# Nanobody replacements against the PH domain of opy1

The target was the PH domain of Schizosaccharomyces pombe pleckstrin homology domain protein opy1.

Target sequence: RVLKSGWLIKKGHATSTKKQLWAVLRRDQLSFYKDEKEYKTKFIFPTQDISAVAYYKEKSPKTFFLYLNEKIIRLIATSNEDAEEWVHVLRSTTG

Starting nanobody, numbered sequentially along the chain: QVQLVESGGGLVQAGDSLRLSCAASGRTSSNANMGWFRQALGKEREFVAVISLSSGNTYYTDSVKGRFTISRDNAKNTVYLQMNSLKPEDTAVYYCARLDFEPKPFAVFDELYLYWGQGTQVTVSS

Predicted structure:
């Protein structure tokens, strides 16, 4: 069962590294695909590996952060509302 | 509640070394990460290096690995960035930043840092 899906930009800490990915959240995993057809998985994370979801809407209202075991991932949603929905559903799934 | 003051910037030639300092004042503790970011003219601010004040563990962006070293002196509430083998592309304003907790993976994004210095200019001529 898909809890939420949509386009997210994964932006690394070097400013030239951006990837637009189709993200799909299920209860047990968060998957990133090349496109919405979901044939080619680029990244996949168990939701139990997400220890925190950080969101600083006053500073960056489309951007949120996932704290994983070995790294922090910066994700940019298509709108402020989409970012808020992602943060809400991720916190509900991983909390 | 924490103030950060950078120093040590200047004009140097390619291949030279330079050491930046960041002195923290106010309510400080060793349960913190401190790091360096830099911003070249016309570019976004980018991560350079970070150190955990409690453990001394460090992390560097790839372009400075082997050339830059971040270190700390907790007794002086100061962190340093030793910059060796400087290149013209290292030219930027260097900012010190502080986060009053220590996330397990290092915080490499500037949005995660609460306190910032005013920056110090480093210019590397060819």
């Amino acid at each position: 069962r898909v809890l939420k899906s949509g386009w997210l930009i994964k932006k690394g800490h070097a400013t030239s590294t951006k990837k637009q990915l189709w993200a799909v959240l299920r209860r047990d995993q968060l998957s990133f695909y090349k496109d919405e057809k979901e044939y080619k998985t680029k990244f996949i994370f168990p939701t139990q590996d997400i220890s925190a979801v950080a969101y600083y809407k006053e500073k960056s209202p489309k951007t949120f952060f996932l704290y994983l075991n070995e790294k922090i991932i910066r994700l940019i949603a298509t709108s402020n509302e989409d970012a808020e929905e992602w943060v809400h559903v991720l916190r509900s799934t991983t909390g | 509640q924490v103030q950060l003051v950078e120093s040590g910037g200047g004009l140097v030639q390619a291949g030279d070394s330079l050491r930046l300092s960041c002195a923290a004042s106010g309510r400080t503790s060793s349960n913190a990460n401190m790091g360096w970011f830099r911003q070249a003219l016309g570019k976004e601010r980018e991560f350079v290096a970070v150190i955990s004040l409690s453990s001394g563990n460090t992390y560097y962006t790839d372009s400075v690995k082997g050339r830059f070293t971040i270190s700390r002196d907790n007794a002086k509430n100061t962190v340093y960035l030793q910059m060796n083998s400087l290149k013209p592309e290292d030219t930027a304003v260097y900012y010190c930043a502080r986060l009053d907790f220590e996330p397990k993976p290092f915080a490499v994004f500037d949005e995660l840092y609460l306190y910032w210095g005013q920056g110090t200019q480093v210019t590397v001529s060819s």

All structures came from modelling, and every effect on binding was predicted from them rather than measured.

## Round 1: F106T and L112I

Both replacements fell in the nanobody's CDR3, where F106 grazed target I72 and L112 lay against target Y56, F65 and I72. The predicted effect was negative, and the starting design remained the incumbent, or best so far. The variant could not be placed reliably on the target. Isoleucine's earlier branch may have fitted the hydrophobic patch poorly, though F106T could also have been responsible.

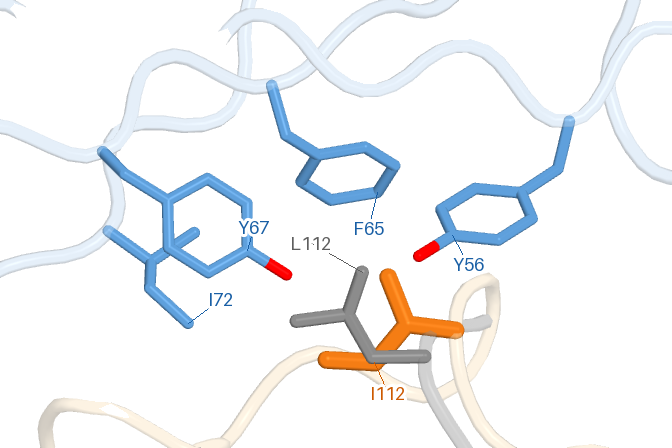
L112I beside target Y56, F65, Y67 and I72, with the old side chain in gray, the new one in orange and target residues in blue. Dashes in these pictures mark polar contacts in a single prediction; the discussion ignores those that don't recur across predictions.

## Round 2: F109W

CDR3 residue F109 nestled among target G12, H13, F65, I72 and R74. With tryptophan there, the nanobody was expected to be a weaker binder. No dependable binding geometry emerged, perhaps because the larger ring system did not fit the space.

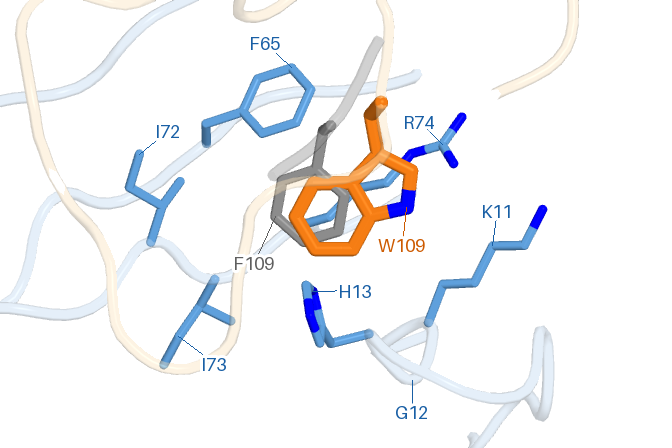
F109W with target G12, H13, F65, I72 and R74.

## Round 3: E111Y

E111, in CDR3, formed a salt bridge with target R74 and rested against target K59 and F65. Tyrosine had a strongly negative predicted effect. Its contacts were uncertain, but removing a negative charge between basic target residues was a likely cause.

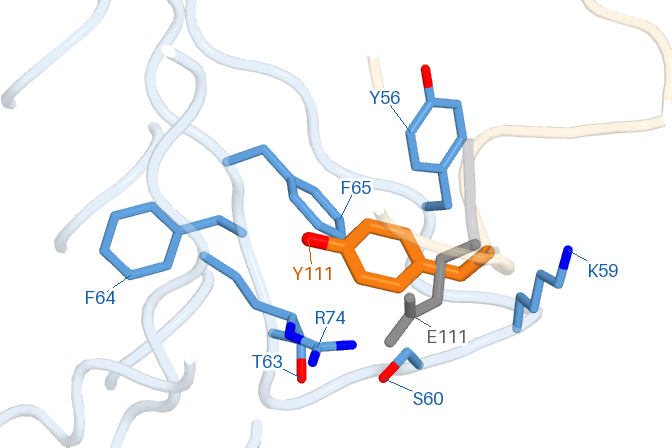
E111Y overlaid on the earlier pose, near target K59, F65 and R74.

## Round 4: F109L and D110Q

Leucine replaced the F109 ring that lay among target G12, H13, F65, I72 and R74, while glutamine replaced neighbouring D110, on the fringe of target K59 and R74. A much weaker binder was expected. The modelled complex was unreliable, and either the lost ring or the lost charge could have mattered.

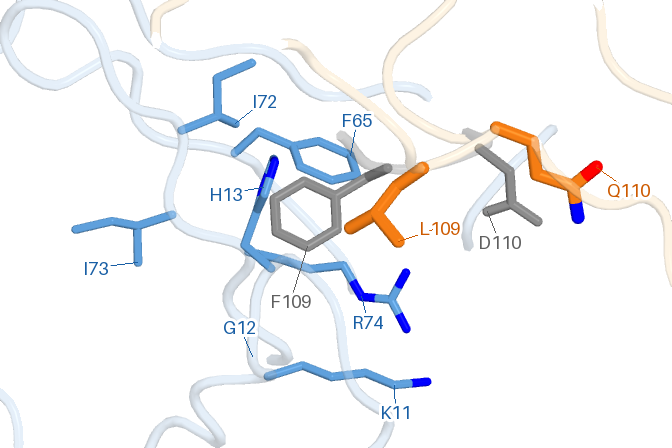
F109L and D110Q with target H13, F65, I72 and R74.

## Round 5: P105V and F109L

Here F109L was paired with a replacement of CDR3 residue P105, which sat against target E70, K71 and I72. The predicted effect was strongly negative, leaving no trustworthy placement. Proline may have held the loop in shape, but its role could not be separated from that of F109.

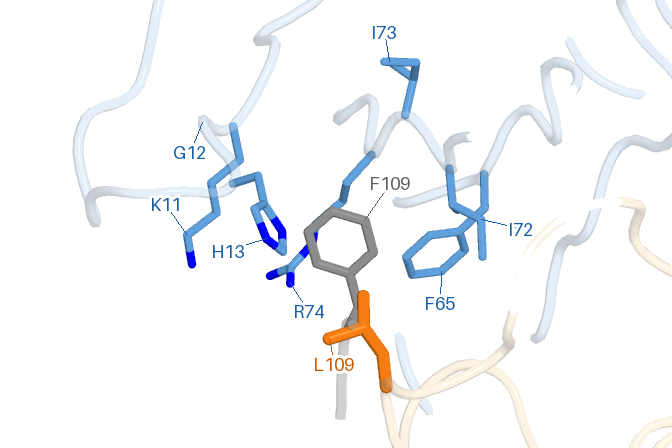
F109L among target G12, H13, F65, I72 and R74.

## Round 6: F109Q

Glutamine put a flexible amide where the nanobody's phenyl ring had met target H13, F65 and I72. This variant was expected to be a weaker binder. Its position on the target was unresolved; a polar group was probably a poor substitute against F65 and I72.

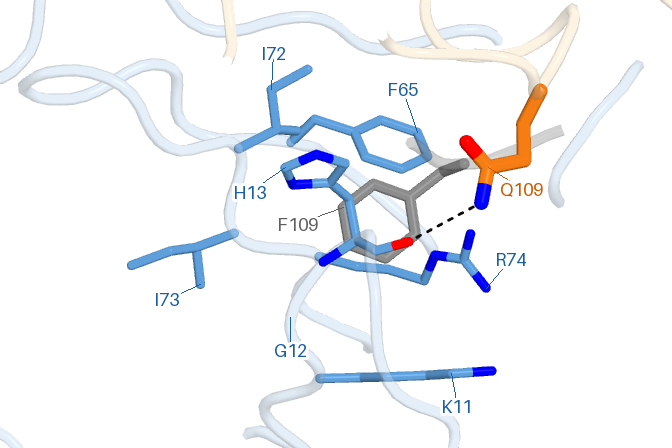
F109Q near target H13, F65, I72 and R74.

## Round 7: F106L and E111Y

Nanobody F106 only brushed target I72, whereas E111 paired with target R74. Replacing both had a large negative predicted effect. No convincing complex formed in the model, and E111Y, which had fared similarly alone, was enough to account for that.

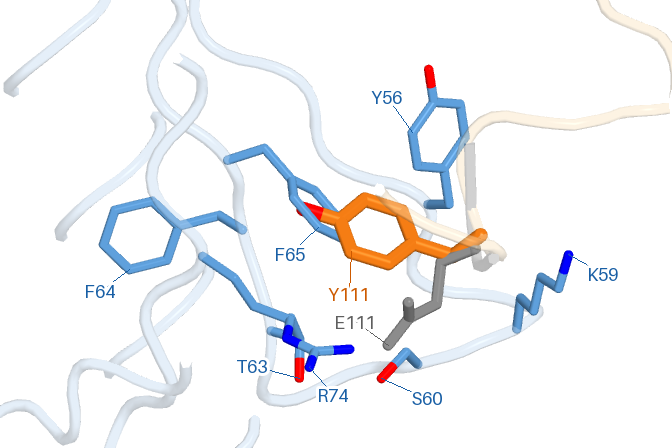
E111Y superimposed on the earlier pose, with target K59, F65 and R74.

## Round 8: P103L and Y113R

Within CDR3, P103 leaned on target Y67 and Y113 lightly touched target K59. The double variant was expected to be a far weaker binder. Its contacts could not be established. Arginine may have been repelled by K59, or leucine may have altered the loop's shape.

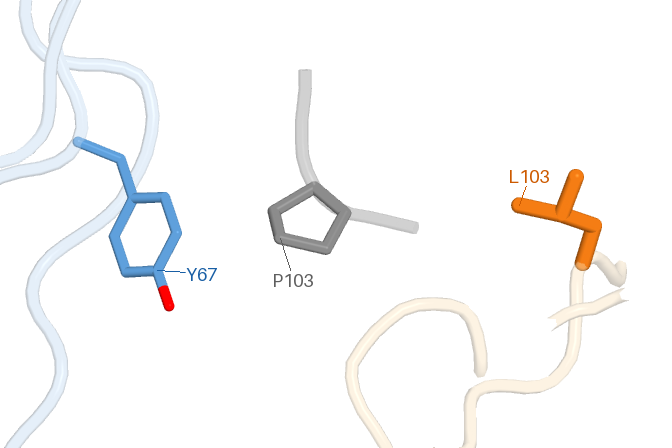
P103L laid onto the earlier pose beside target Y67.

## Round 9: F109D

Aspartate brought a short, charged side chain to the nanobody position bordered by target G12, H13, F65, I72 and R74. The predicted effect was strongly negative. The binding geometry was uncertain, and any attraction to R74 probably could not repay the loss of the ring and the burial of a charge.

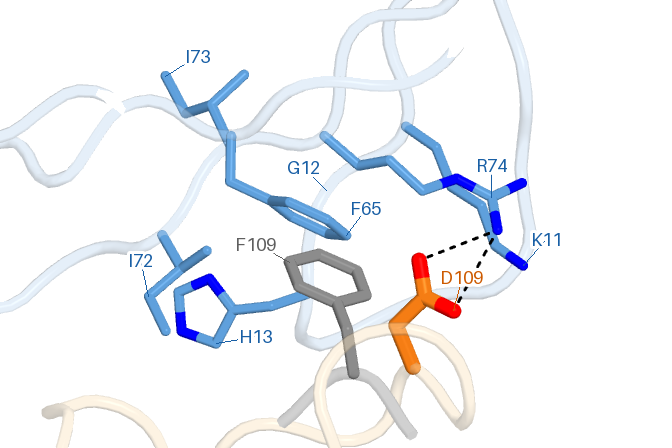
F109D amid target G12, H13, F65, I72 and R74.

## Round 10: A107Y

The small CDR3 residue A107 made only glancing contact with target I72. Tyrosine was expected to give a much weaker binder. It yielded no reliable pose, possibly because there was too little room for a ring.

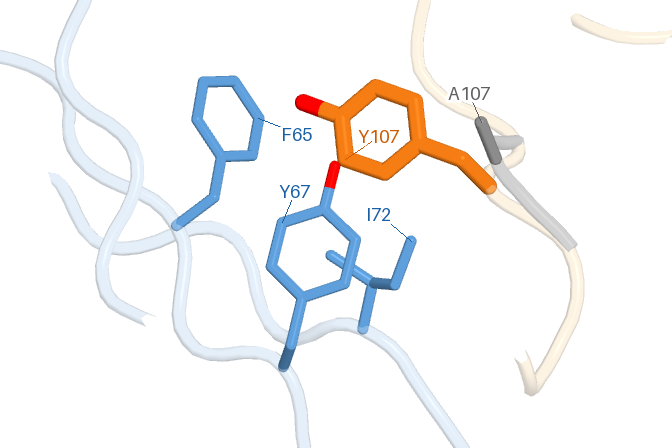
A107Y overlaid on the earlier pose, near target F65, Y67 and I72.

## Round 11: F106L and V108Y

In CDR3, F106 skimmed target I72 and V108 rested on target H13. The predicted effect of the pair was strongly positive, and this design became the incumbent.

L106 remained peripheral. Y108 kept the H13 contact, reached target I72 and hydrogen-bonded to its backbone, while the nanobody's Y59, in CDR2, came against H13. Tyrosine's reach and hydroxyl plausibly suited the exposed edge of a target strand, although neither replacement was tried alone.

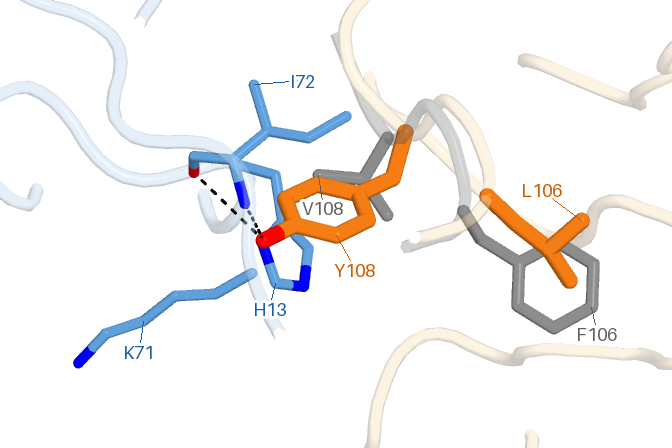
V108Y and F106L with target H13, K71 and I72.

## Round 12: E111W

In the new incumbent, E111 bridged to target R74, lay against target F65 and made a backbone hydrogen bond to target K59. With tryptophan, a far weaker binder was expected. The variant had no credible placement and, like E111Y, had traded the charge for a bulky ring, either aspect of which could have hurt.

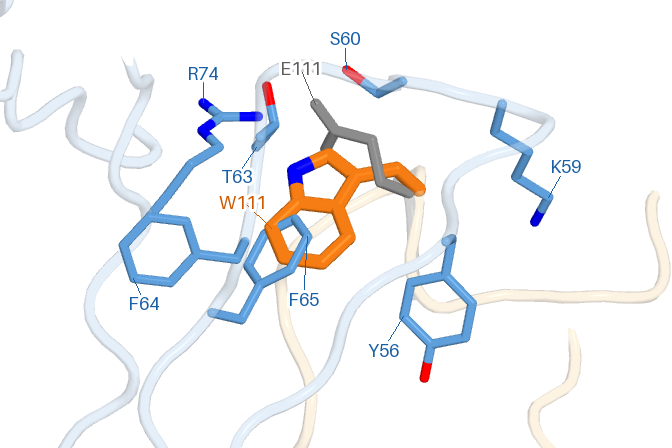
E111W superimposed on the earlier pose, with target K59, F65 and R74.

## Round 13: P103S and L112M

Nanobody P103 sat against target Y67, and L112 against target Y56, F65 and I72. The variant was expected to be a stronger binder and took over as the incumbent.

S103 hydrogen-bonded to Y67, and M112 kept leucine's partners while also reaching Y67. Nanobody E111 gained contact with target S60 but lost its backbone bond to target K59. Serine's hydroxyl and methionine's flexible hydrophobic chain could each have helped.

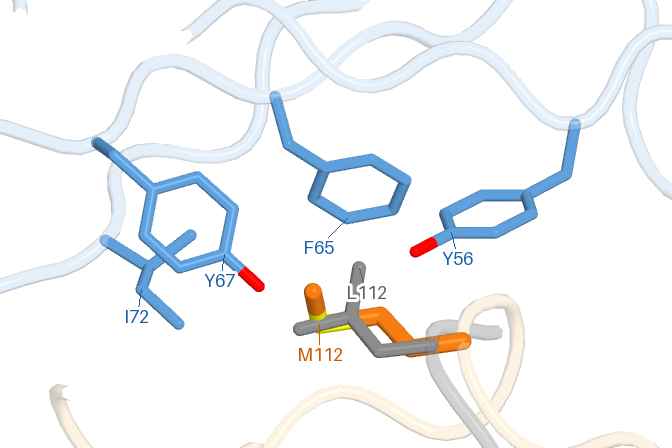
L112M against target Y56, F65, Y67 and I72.

## Round 14: K104I and F109L

CDR3 residue K104 barely reached target Y67, while F109 still lay among target G12, H13, F65, I72 and R74. Together the replacements had a strongly negative predicted effect. The pose was indeterminate. Earlier results at 109 pointed to the lost ring, without clearing K104I.

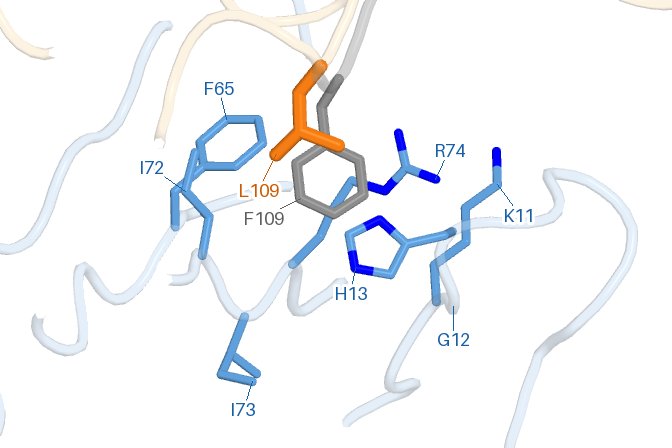
F109L beside target G12, H13, F65, I72 and R74.

## Round 15: N33L and Y108F

N33, in CDR1, had no consistent contact with the target; Y108 touched target H13 and I72 and bonded to the I72 backbone. The result was expected to be a much weaker binder, and could not be positioned dependably. Losing the tyrosine hydroxyl was a plausible cause, though N33L might have disturbed the nanobody's own loops.

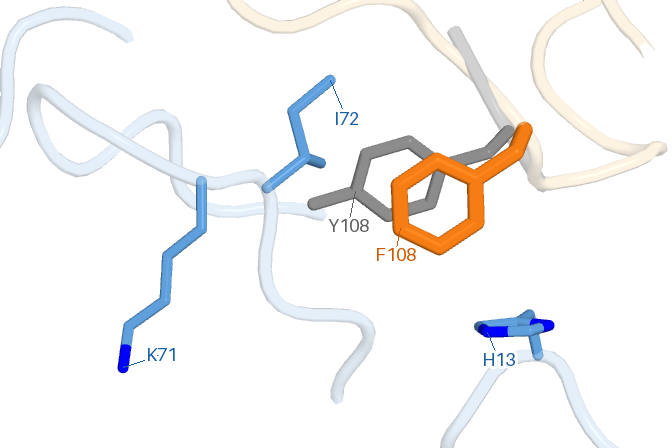
Y108F with target H13, K71 and I72.

## Round 16: Y59I and F109L

Nanobody Y59 and F109 both met target H13, with F109 also touching target G12, F65, I72 and R74. Making both aliphatic had a large negative predicted effect. No reliable contacts could be read, but H13 may have needed these aromatic neighbours. F109L had again appeared only alongside another replacement.

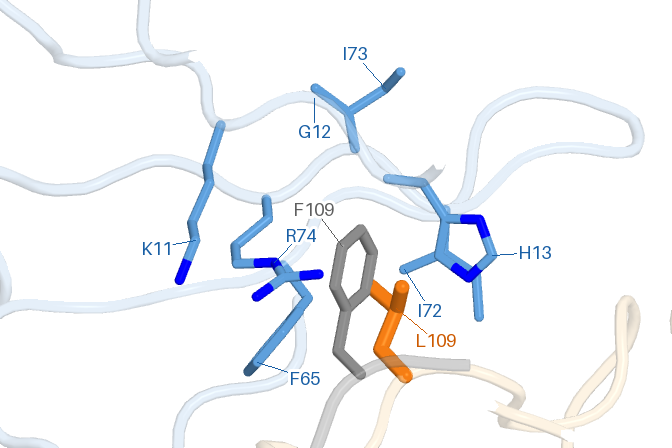
F109L near target H13, F65, I72 and R74.

## Round 17: Y108D

Aspartate alone replaced the CDR3 tyrosine that spanned target H13 and I72. A far weaker binder was expected.

D108 touched and hydrogen-bonded to H13 but no longer reached I72. Nanobody F47 and Y59 lost H13, and S103 kept only a non-bonded contact with target Y67. New hydrogen bonds, from nanobody E44 to target T15 and a backbone one between nanobody D110 and target K59, apparently did not compensate. Tyrosine's span probably helped hold the surrounding interface together.

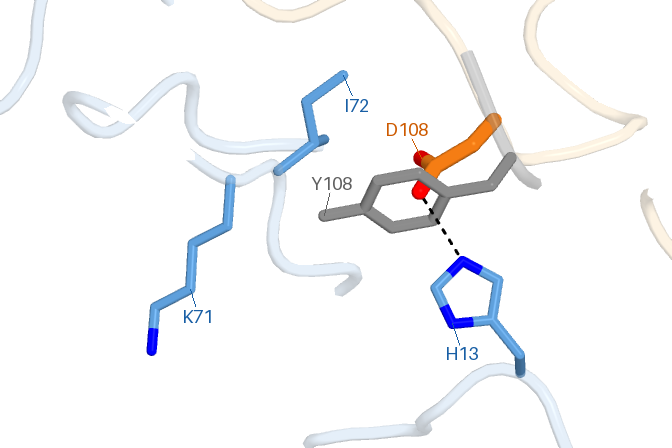
Y108D beside target H13, K71 and I72.

## Round 18: L114D

CDR3 residue L114 made marginal contact with target K59. Aspartate had a positive predicted effect, and the variant became the incumbent.

D114 formed a salt bridge with K59, and nanobody E111 regained its backbone bond to that lysine while losing target S60. An acid likely suited this basic target loop better than leucine had.

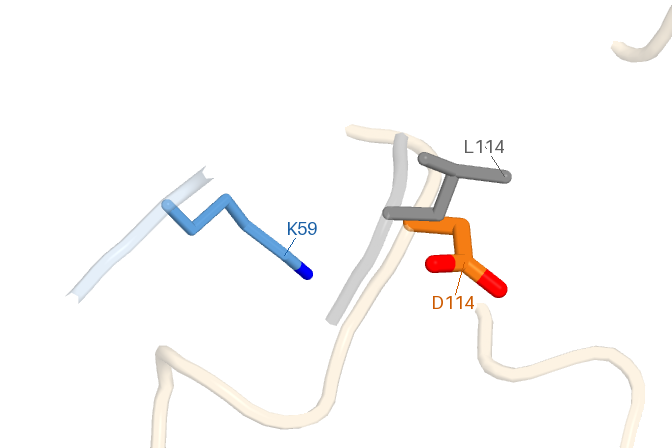
L114D with target K59.

## The final design

The best design carried P103S, F106L, V108Y, L112M and L114D. It had a confidently modelled interface and was expected to be a much stronger binder than the start.

Final sequence: QVQLVESGGGLVQAGDSLRLSCAASGRTSSNANMGWFRQALGKEREFVAVISLSSGNTYYTDSVKGRFTISRDNAKNTVYLQMNSLKPEDTAVYYCARLDFESKPLAYFDEMYDYWGQGTQVTVSS

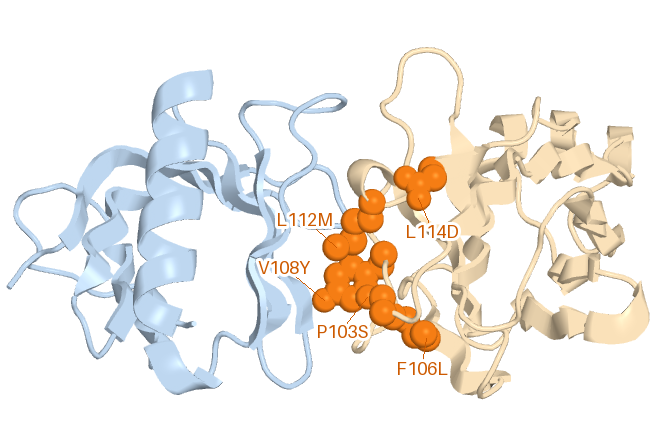
The whole final complex, with the target in pale blue, the nanobody in pale orange and side chains that differ from the start as orange spheres.

## What the predictions favored

CDR3 carried most of the interface. The predictions favored phenylalanine at nanobody position 109, between target H13, F65, I72 and R74, and tyrosine at 108, spanning H13 and the I72 backbone. Methionine at 112 and serine at 103 were favored as a pair around target Y67, with P105 against target E70, K71 and I72.

The target's basic residues favored acidic partners: nanobody D110 and E111 for R74, D114 for K59, and framework E44 for K11. Framework F47 and CDR2 Y59 flanked target H13, though neither they nor E44 were varied alone.

The predictions argued against larger, polar or charged residues at nanobody position 109, aromatic rings at 111, tyrosine at 107 and aspartate at 108. Leucine at 109 and phenylalanine at 108 were also suspect, on the less direct evidence of paired replacements.